Fitting a minibinder to a helix-and-loop site on VirG

A mostly nonpolar patch ringed by charges poses two chemical problems at once. A binder has to cover the greasy side chains closely, and it has to compensate any polar groups that it cuts off from water. The site considered here was such a patch on VirG, a two-component response regulator from Tritonibacter multivorans, and the binder was a helical minibinder of 65 residues.

The target sequence, which may represent one domain of the protein, was: MAHVLVLEDDPGLRLVFAEALRRQGDRVDAVGSCAEAIAYLRCVCPSLVVLDLKIGSELSLSVADYAALRYPQLPVLCVTGCGMFAHGELFALSPNISCVLRKPVSIQDFRSTVQHMCTTLRCAAS

The starting binder sequence was: HVSDEEFARAAAEYLAGQFAEYRREGDDEGFEEYLDEYWLDLVNLGVDMSLEEFEAIVEEVLAAQ

Backbone model:
């Protein structure tokens, strides 16, 4: 069981991500804005953050920066449809970004990636 | 926590958003395969729904666009 924070502004996709992970046994808290994500991280350290890079008209870089400052070991899965960045550039946006998925993302690929990140990072830390 | 119908409808809405791209490329078969994959993923996550029921939800969402 992992504890995952999901930041996604599309309410439909946010529900799909949260429910897919919940049905595989994870605890998920899902938010739709950068402000909500930062407020969450001020009080709670999850096991993983799923970060949609584009939230409304802005980039979620403030969330990535806050997570890196507050929790240097907290892994981030970046999910993006934004074509503005090459794949390697996405990893340079934050030291905490450990994996990137480009939309469109299948439900199976998303949940498998989260499981892998949580299992690998937990094993590596022990 | 959401019901099977709520989960399936949210998945159908996301899938419908991809439909315009498949139609632009003339890839109707690719969309149907993608739809089948989503349905199978839902069933594997415990959603009690037939493919025909899921297809009806997707058609309903597409018609609302």
């Amino acid at each position: 069981m992992a504890h995952v924070l999901v930041l996604e502004d599309d309410p439909g996709l946010r529900l799909v991500f949260a429910e897919a992970l919940r049905r595989q046994g994870d605890r998920v808290d899902a938010v739709g804005s950068c402000a909500e994500a930062i407020a969450y991280l001020r009080c709670v350290c999850p096991s993983l953050v799923v970060l949609d890079l584009k939230i409304g008209s802005e980039l979620s870089l403030s969330v990535a920066d806050y997570a890196a400052l507050r929790y240097p070991q907290l892994p981030v899965l970046c999910v993006t449809g934004c074509g503005m960045f090459a794949h390697g550039e996405l990893f340079a946006l934050s030291p905490n970004i450990s994996c990137v998925l480009r939309k469109p993302v299948s439900i199976q690929d998303f949940r498998s990636t989260v499981q892998h990140m949580c299992t690998t990072l937990r094993c590596a830390a022990s | 926590h959401v019901s099977d119908e709520e989960f399936a409808r949210a998945a159908a809405e996301y899938l419908a958003g991809q439909f315009a791209e498949y139609r632009r490329e003339g890839d109707d078969e690719g969309f149907e395969e993608y739809l089948d994959e989503y349905w199978l993923d839902l069933v594997n996550l415990g959603v009690d729904m037939s493919l025909e029921e899921f297809e009806a939800i997707v058609e309903e969402v597409l018609a609302a666009q």

All structures and outcomes below came from computational prediction, and none was confirmed by experiment.

On the target, one helix supplied Leu13, Leu15, Val16, Phe17, Glu19, Ala20, Arg23 and Gln24. A loop from Lys103 to Ser106 led into another helix bearing Ile107, Gln108 and Arg111. The binder laid its first two helices across this surface. Each step mutated the best design so far and was judged against it.

The first step was F7Y/V47A. The binder's Phe7, in its first helix, packed against the target's Val16, Glu19, Ala20 and Arg23, while Val47, in a loop, only grazed Arg23. The pair came out behind in the prediction. Tyr7 kept the packing and added hydrogen bonds to the backbone of Val16 and Ala20, and Ala47 still grazed Arg23. Burying a hydroxyl may have cost more than those bonds repaid, although the two mutations could not be separated here.

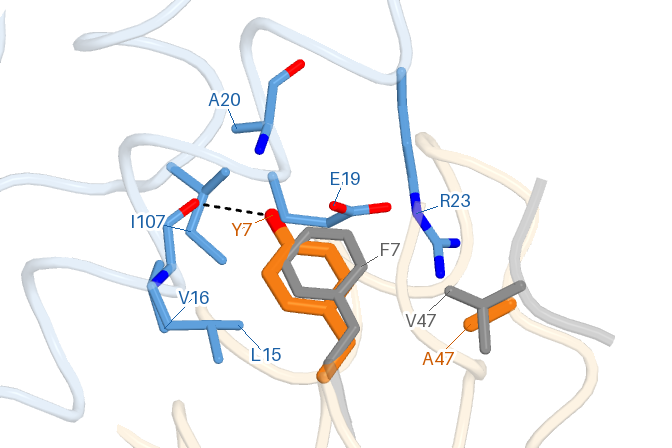
F7Y/V47A near target Val16, Glu19, Ala20 and Arg23, with old side chains in gray, new ones in orange and target residues in blue. Each close-up shows one of several predicted models, with close polar atoms joined by dashes; some don't hold up in repeat predictions, and the text doesn't count them.

Next came Y34L/D41I, both in the binder's second helix. Tyr34 rested on the target's Pro104, and Asp41 packed on Ile107 and Gln108 while hydrogen bonding to the backbone of Gln108. Predicted affinity fell sharply. Both replacements kept the packing, but Ile41 could not make the hydrogen bond, and the binder's Glu37 took over from Tyr38 against target Ser106. A carboxylate suits the exposed backbone NH groups at the start of a helix, so its loss was a plausible cause, though Leu34 may have contributed.

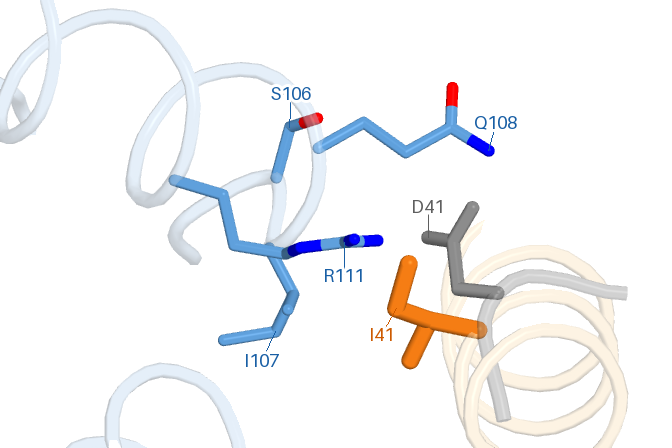
D41I beside target Ser106, Ile107, Gln108 and Arg111.

A10G removed a methyl group from the binder's first helix, where Ala10 lay against the target's Gly12 and Leu15. This mutation came out ahead in the prediction and was carried forward. Gly10 made only faint contact with Gly12, Leu13, Leu15 and Val16. Glycine usually weakens a helix, but here the missing side chain may have let the binder and target helices sit together more comfortably.

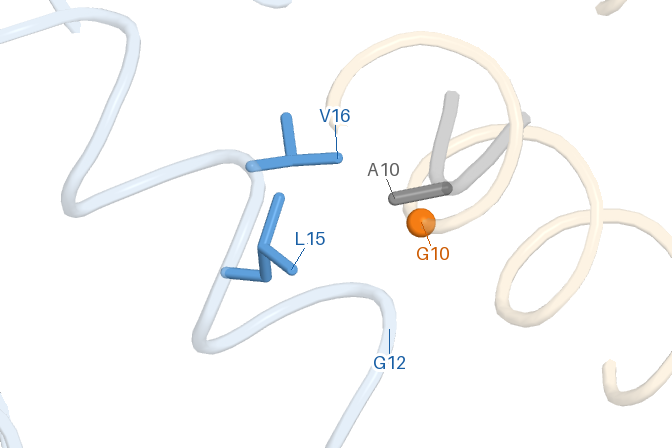
A10G opposite target Gly12, Leu15 and Val16.

The following step, L42F, put an aromatic ring in the second helix where the binder's Leu42 packed on target Ile107. It was predicted to destabilize the complex severely. Phe42 still reached Ile107, but the binder's Tyr34 left Pro104, and Tyr38 and Asp41 lost hydrogen bonds to the backbone of Val105 and Ile107, respectively. The ring probably fitted poorly and displaced its neighbors.

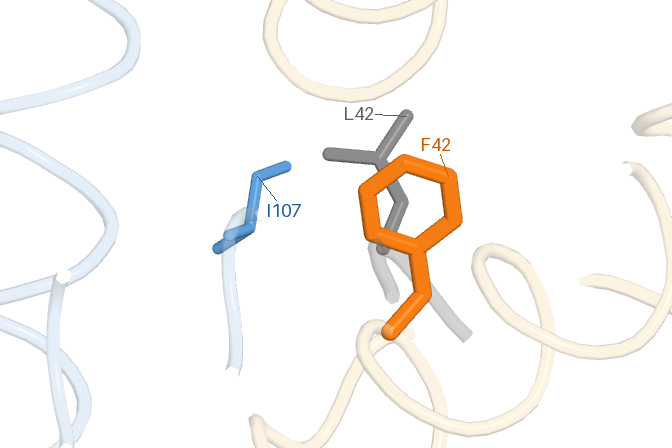
L42F next to target Ile107.

L42D replaced the same leucine, and its nonpolar contact with Ile107, with a short acid. The design finished far behind in the prediction. Asp42 hydrogen bonded to the target backbone at Ile107 and Gln108, and the binder's backbone gained bonds to Arg111 and Arg23. However, its Tyr34 and Tyr38 lost their hold on the loop from Pro104 to Ser106. The binder seemed to have shifted to accommodate the charge, showing that new hydrogen bonds need not mean a better interface.

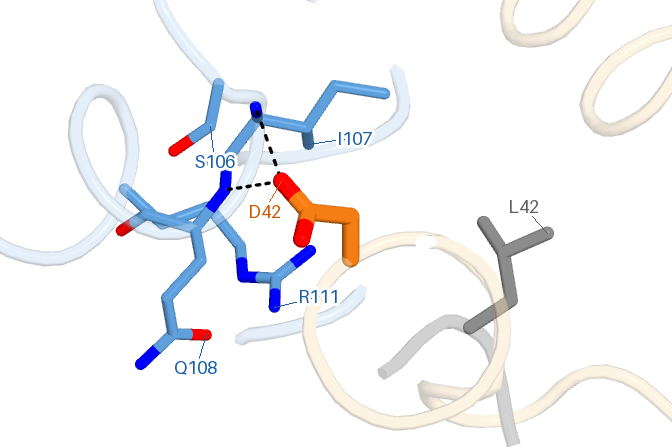
L42D with target Ser106, Ile107, Gln108 and Arg111, the old binder overlaid on the new pose.

D41F changed the binder's Asp41, which in the best design so far packed on target Ile107 and Gln108 and hydrogen bonded to the backbone of both. A large drop in predicted affinity followed. Phe41 covered those residues and Arg111 but made neither bond. The binder's Tyr14 gained packing, while Tyr34, Tyr38 and Leu42 each lost contact of some kind. As with isoleucine, nonpolar surface apparently could not stand in for a hydrogen bond acceptor here.

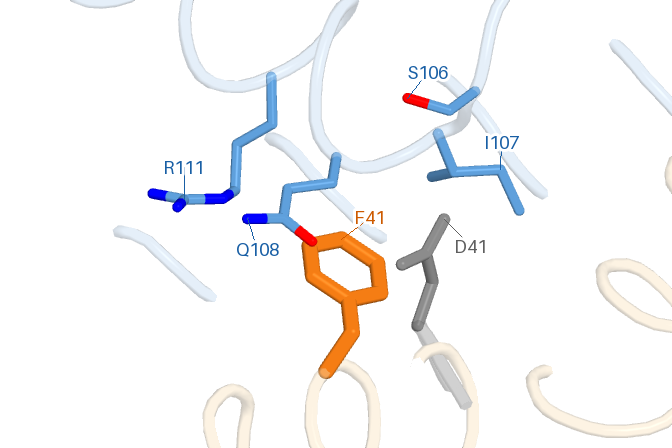
D41F beside target Ser106, Ile107, Gln108 and Arg111.

With Y38Q, attention moved to the binder's Tyr38, in the second helix, which hydrogen bonded to the backbone of target Val105 and packed on Ser106 and Ile107. The mutation was predicted to stabilize the complex, and it joined A10G in the best design so far. Gln38 only brushed Ser106 and Ile107, and the binder's Tyr34, Asp41 and Leu42 also gave up contacts. Its Tyr14, however, now packed on target Phe17 and Val105. Removing one bulky ring may have allowed the other to settle more deeply.

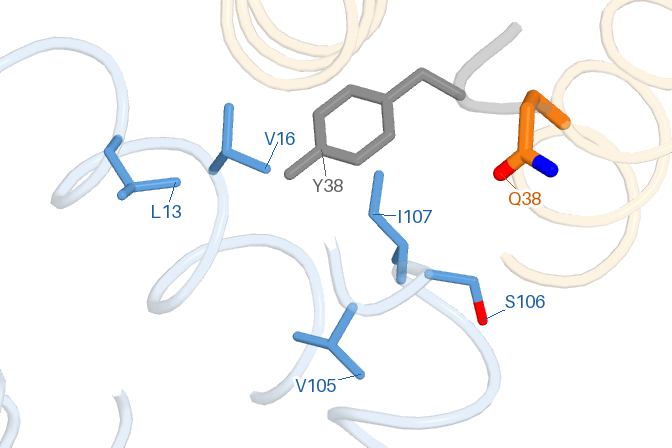
Y38Q near target Leu13, Val16, Val105, Ser106 and Ile107.

That other ring was the subject of Y14R. From the binder's first helix, Tyr14 packed on target Leu13, Phe17, Pro104 and Val105 and hydrogen bonded to the Val105 backbone. Predicted affinity fell steeply, and the binder could no longer be placed with confidence. A flexible, charged side chain was presumably a poor substitute for a flat ring in such a nonpolar pocket.

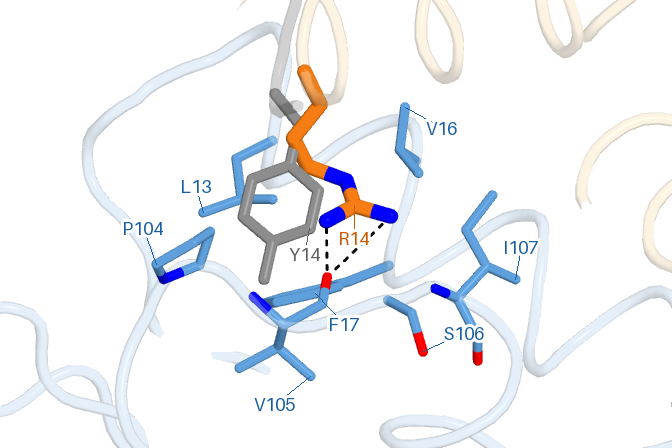
Y14R among target Leu13, Val16, Phe17, Pro104, Val105 and Ile107.

D36N neutralized the binder's Asp36, a second-helix residue with no consistent target contact. The prediction was essentially unchanged, and the mutation was not kept. Asn36 also stayed clear of the target, which probably explained why the charge mattered so little.

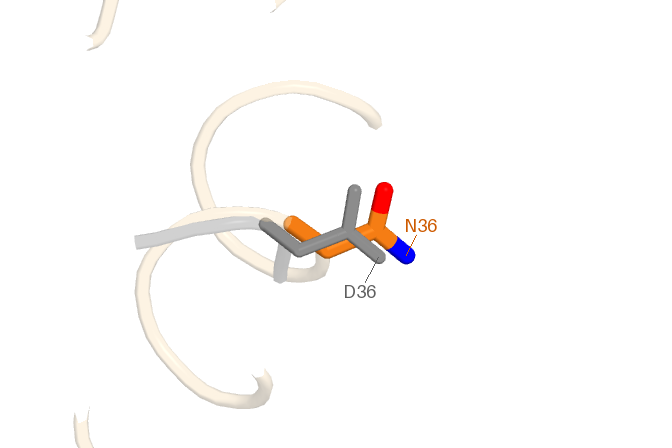
D36N, with no target residue close enough to be drawn.

L42Y returned to the binder's Leu42, which by then only skimmed target Ile107. The variant came out behind in the prediction. Tyr42 packed on Ile107, as did Tyr14, but the binder's Phe7 lost its packing on Arg23. Since two rings and an acid had all disturbed contacts elsewhere, leucine may have mattered mainly for keeping the binder's helices properly seated.

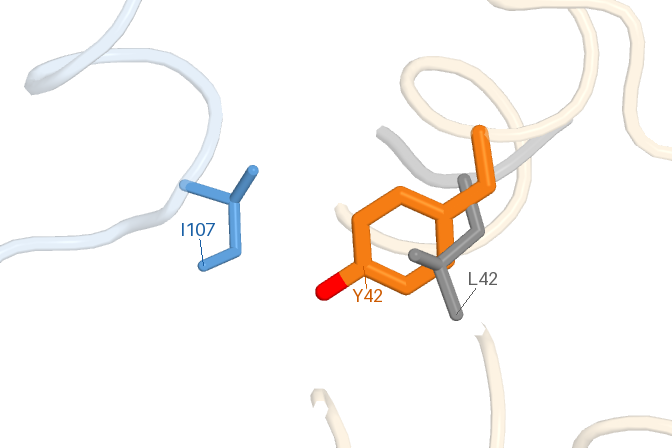
L42Y next to target Ile107.

F7Y was then made alone, again replacing the binder ring that lay on target Val16, Glu19, Ala20 and Arg23. Predicted affinity fell. Tyr7 retained that packing, this time without backbone hydrogen bonds, and Tyr14 gained contact with Ile107. The hydroxyl was thus unfavorable on its own, probably because this spot suited a wholly nonpolar ring.

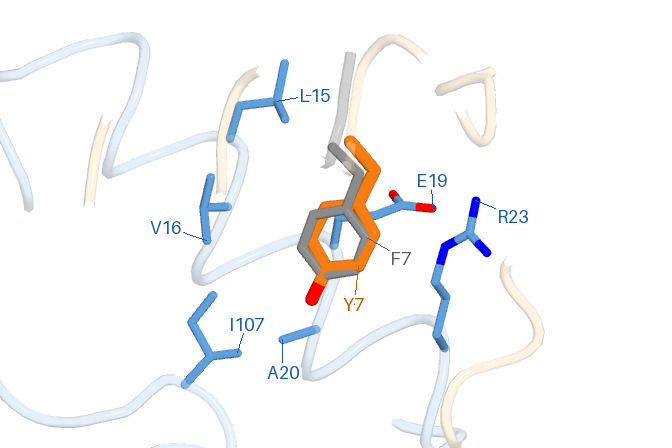
F7Y against target Leu15, Val16, Glu19, Ala20, Arg23 and Ile107.

F7N exchanged the same phenylalanine, spanning target Val16 to Arg23, for a small amide. This was predicted to destabilize the complex greatly, and no reliable binding arrangement emerged. Asparagine likely offered too little surface and too much polarity for the patch.

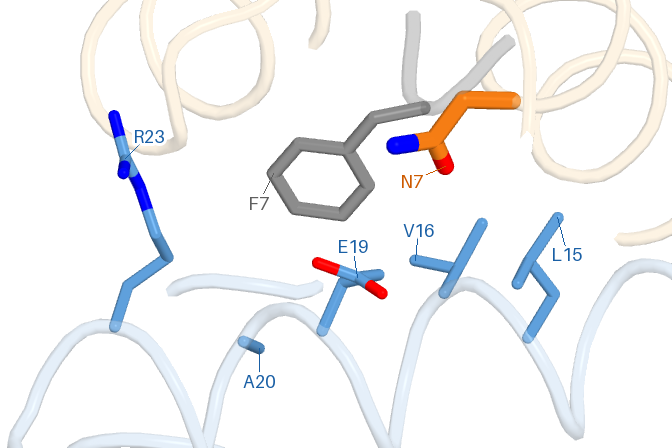
F7N facing target Leu15, Val16, Glu19, Ala20 and Arg23.

The next step, E6T/N44D, altered both binder helices. Glu6 in the first lightly touched target Leu15, and Asn44 in the second lightly touched Arg111. Together they came out ahead in the prediction, and both were carried forward. Thr6 packed on Leu15, and Asp44 formed a salt bridge with Arg111. Each made chemical sense, a methyl-bearing side chain beside a leucine and an acid beside an arginine, but neither could be credited separately.

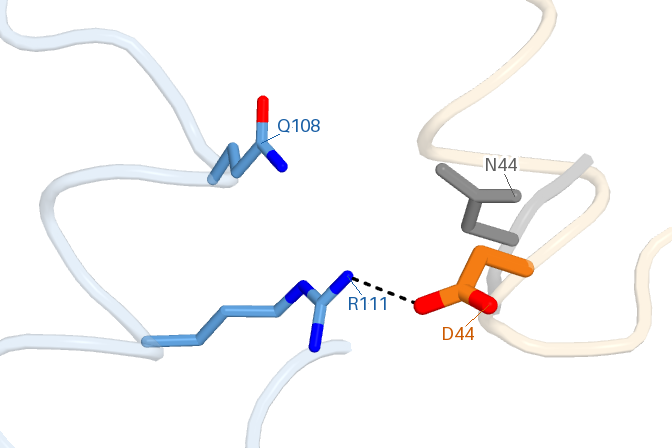
N44D beside target Gln108 and Arg111.

F7M/G10V changed two binder residues facing the same target helix. Phe7 still covered Val16, Glu19, Ala20 and Arg23, and Gly10 just reached Val16. The result lay far behind in the prediction, with no trustworthy placement of the binder. Methionine lacked the flat ring, and valine added bulk where even alanine had fared less well than glycine. Either or both could have been responsible.

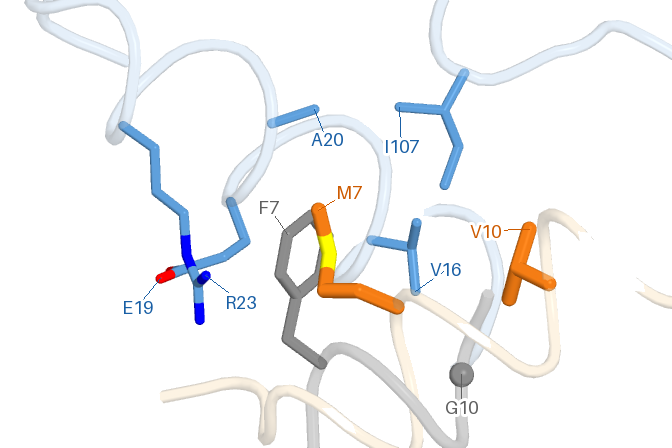
F7M/G10V opposite target Val16, Glu19, Ala20, Arg23 and Ile107.

F7V put a small, branched hydrocarbon in place of the binder's Phe7 and its packing along that helix. Predicted affinity dropped heavily. Val7 packed only on Glu19. The binder's Tyr14 lost Phe17, Pro104 and its bond to Val105, although Tyr34 and Asp41 regained contacts. Being nonpolar was evidently insufficient, and the ring's reach probably helped position the whole first helix.

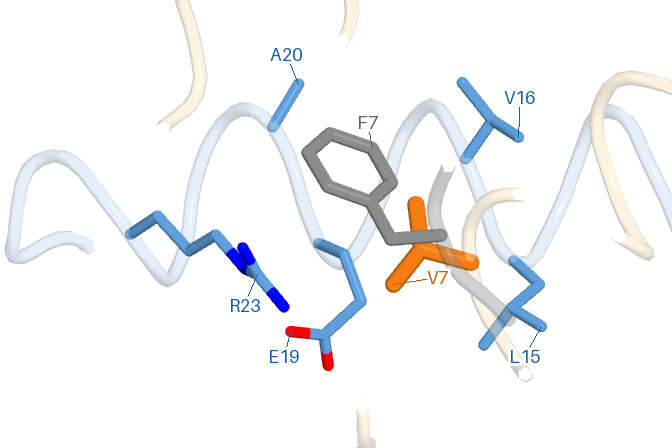
F7V facing target Leu15, Val16, Glu19, Ala20 and Arg23.

Q18S shortened the binder's Gln18, a first-helix residue in marginal contact with target Pro104. The mutation was predicted to destabilize the complex strongly. Ser18 touched Pro104 just as lightly, so the local contacts did not explain the result. The binder shifted, however, with Gln38 and Asp41 engaging Ile107 while Tyr14 came off Phe17 and Pro104. Gln18 may have supported the helix that held Tyr14 in place.

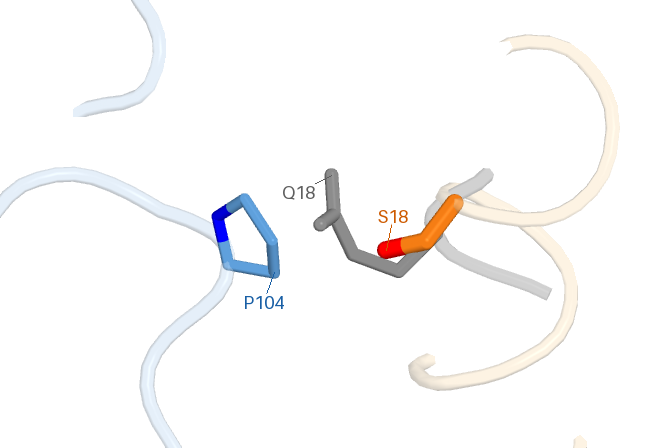
Q18S near target Pro104, the old binder overlaid on the new pose.

The best design overall carried E6T/A10G/Y38Q/N44D. It came out far ahead of the starting design in the prediction, with a confidently modelled interface.

Its sequence was: HVSDETFARGAAEYLAGQFAEYRREGDDEGFEEYLDEQWLDLVDLGVDMSLEEFEAIVEEVLAAQ

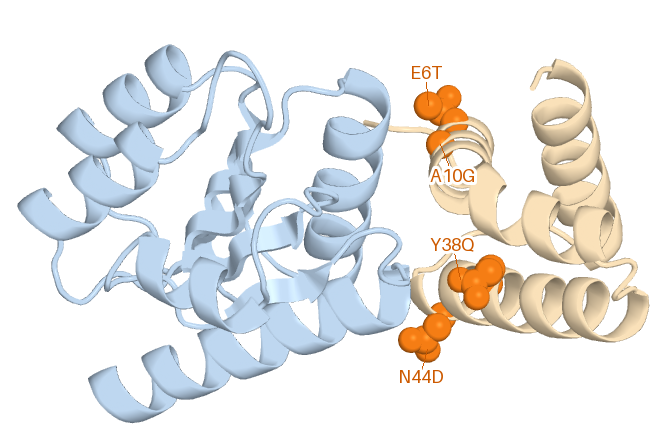
The final complex, with the target in pale blue, the binder in pale orange and side chains that differ from the start as orange spheres.

The predictions favored a binder anchored by two aromatic residues. Position 7 called for phenylalanine across the target's Val16, Glu19, Ala20 and Arg23. Tyrosine suited position 14, packing among Leu13, Phe17, Pro104, Val105 and Ile107 and hydrogen bonding to the Val105 backbone. Nearby, less bulk was preferred, with glycine at binder position 10 and glutamine at 38.

Around that core, the modelled interface paired acids with the target's arginines. The binder's Asp4 met Arg23, Asp41 and Asp44 met Arg111, and Asp41 also bonded to the Gln108 backbone. Val2, Thr6 and Leu45 supplied packing at the edges, though Thr6 and Asp44 were tested only together and Val2, Asp4 and Leu45 were never varied.

The predictions argued against smaller or more polar residues at binder position 7, arginine at 14, nonpolar residues at 41, rings or an acid at 42, and serine at 18. They favored keeping the two anchors well seated over adding contacts or hydrogen bonds elsewhere.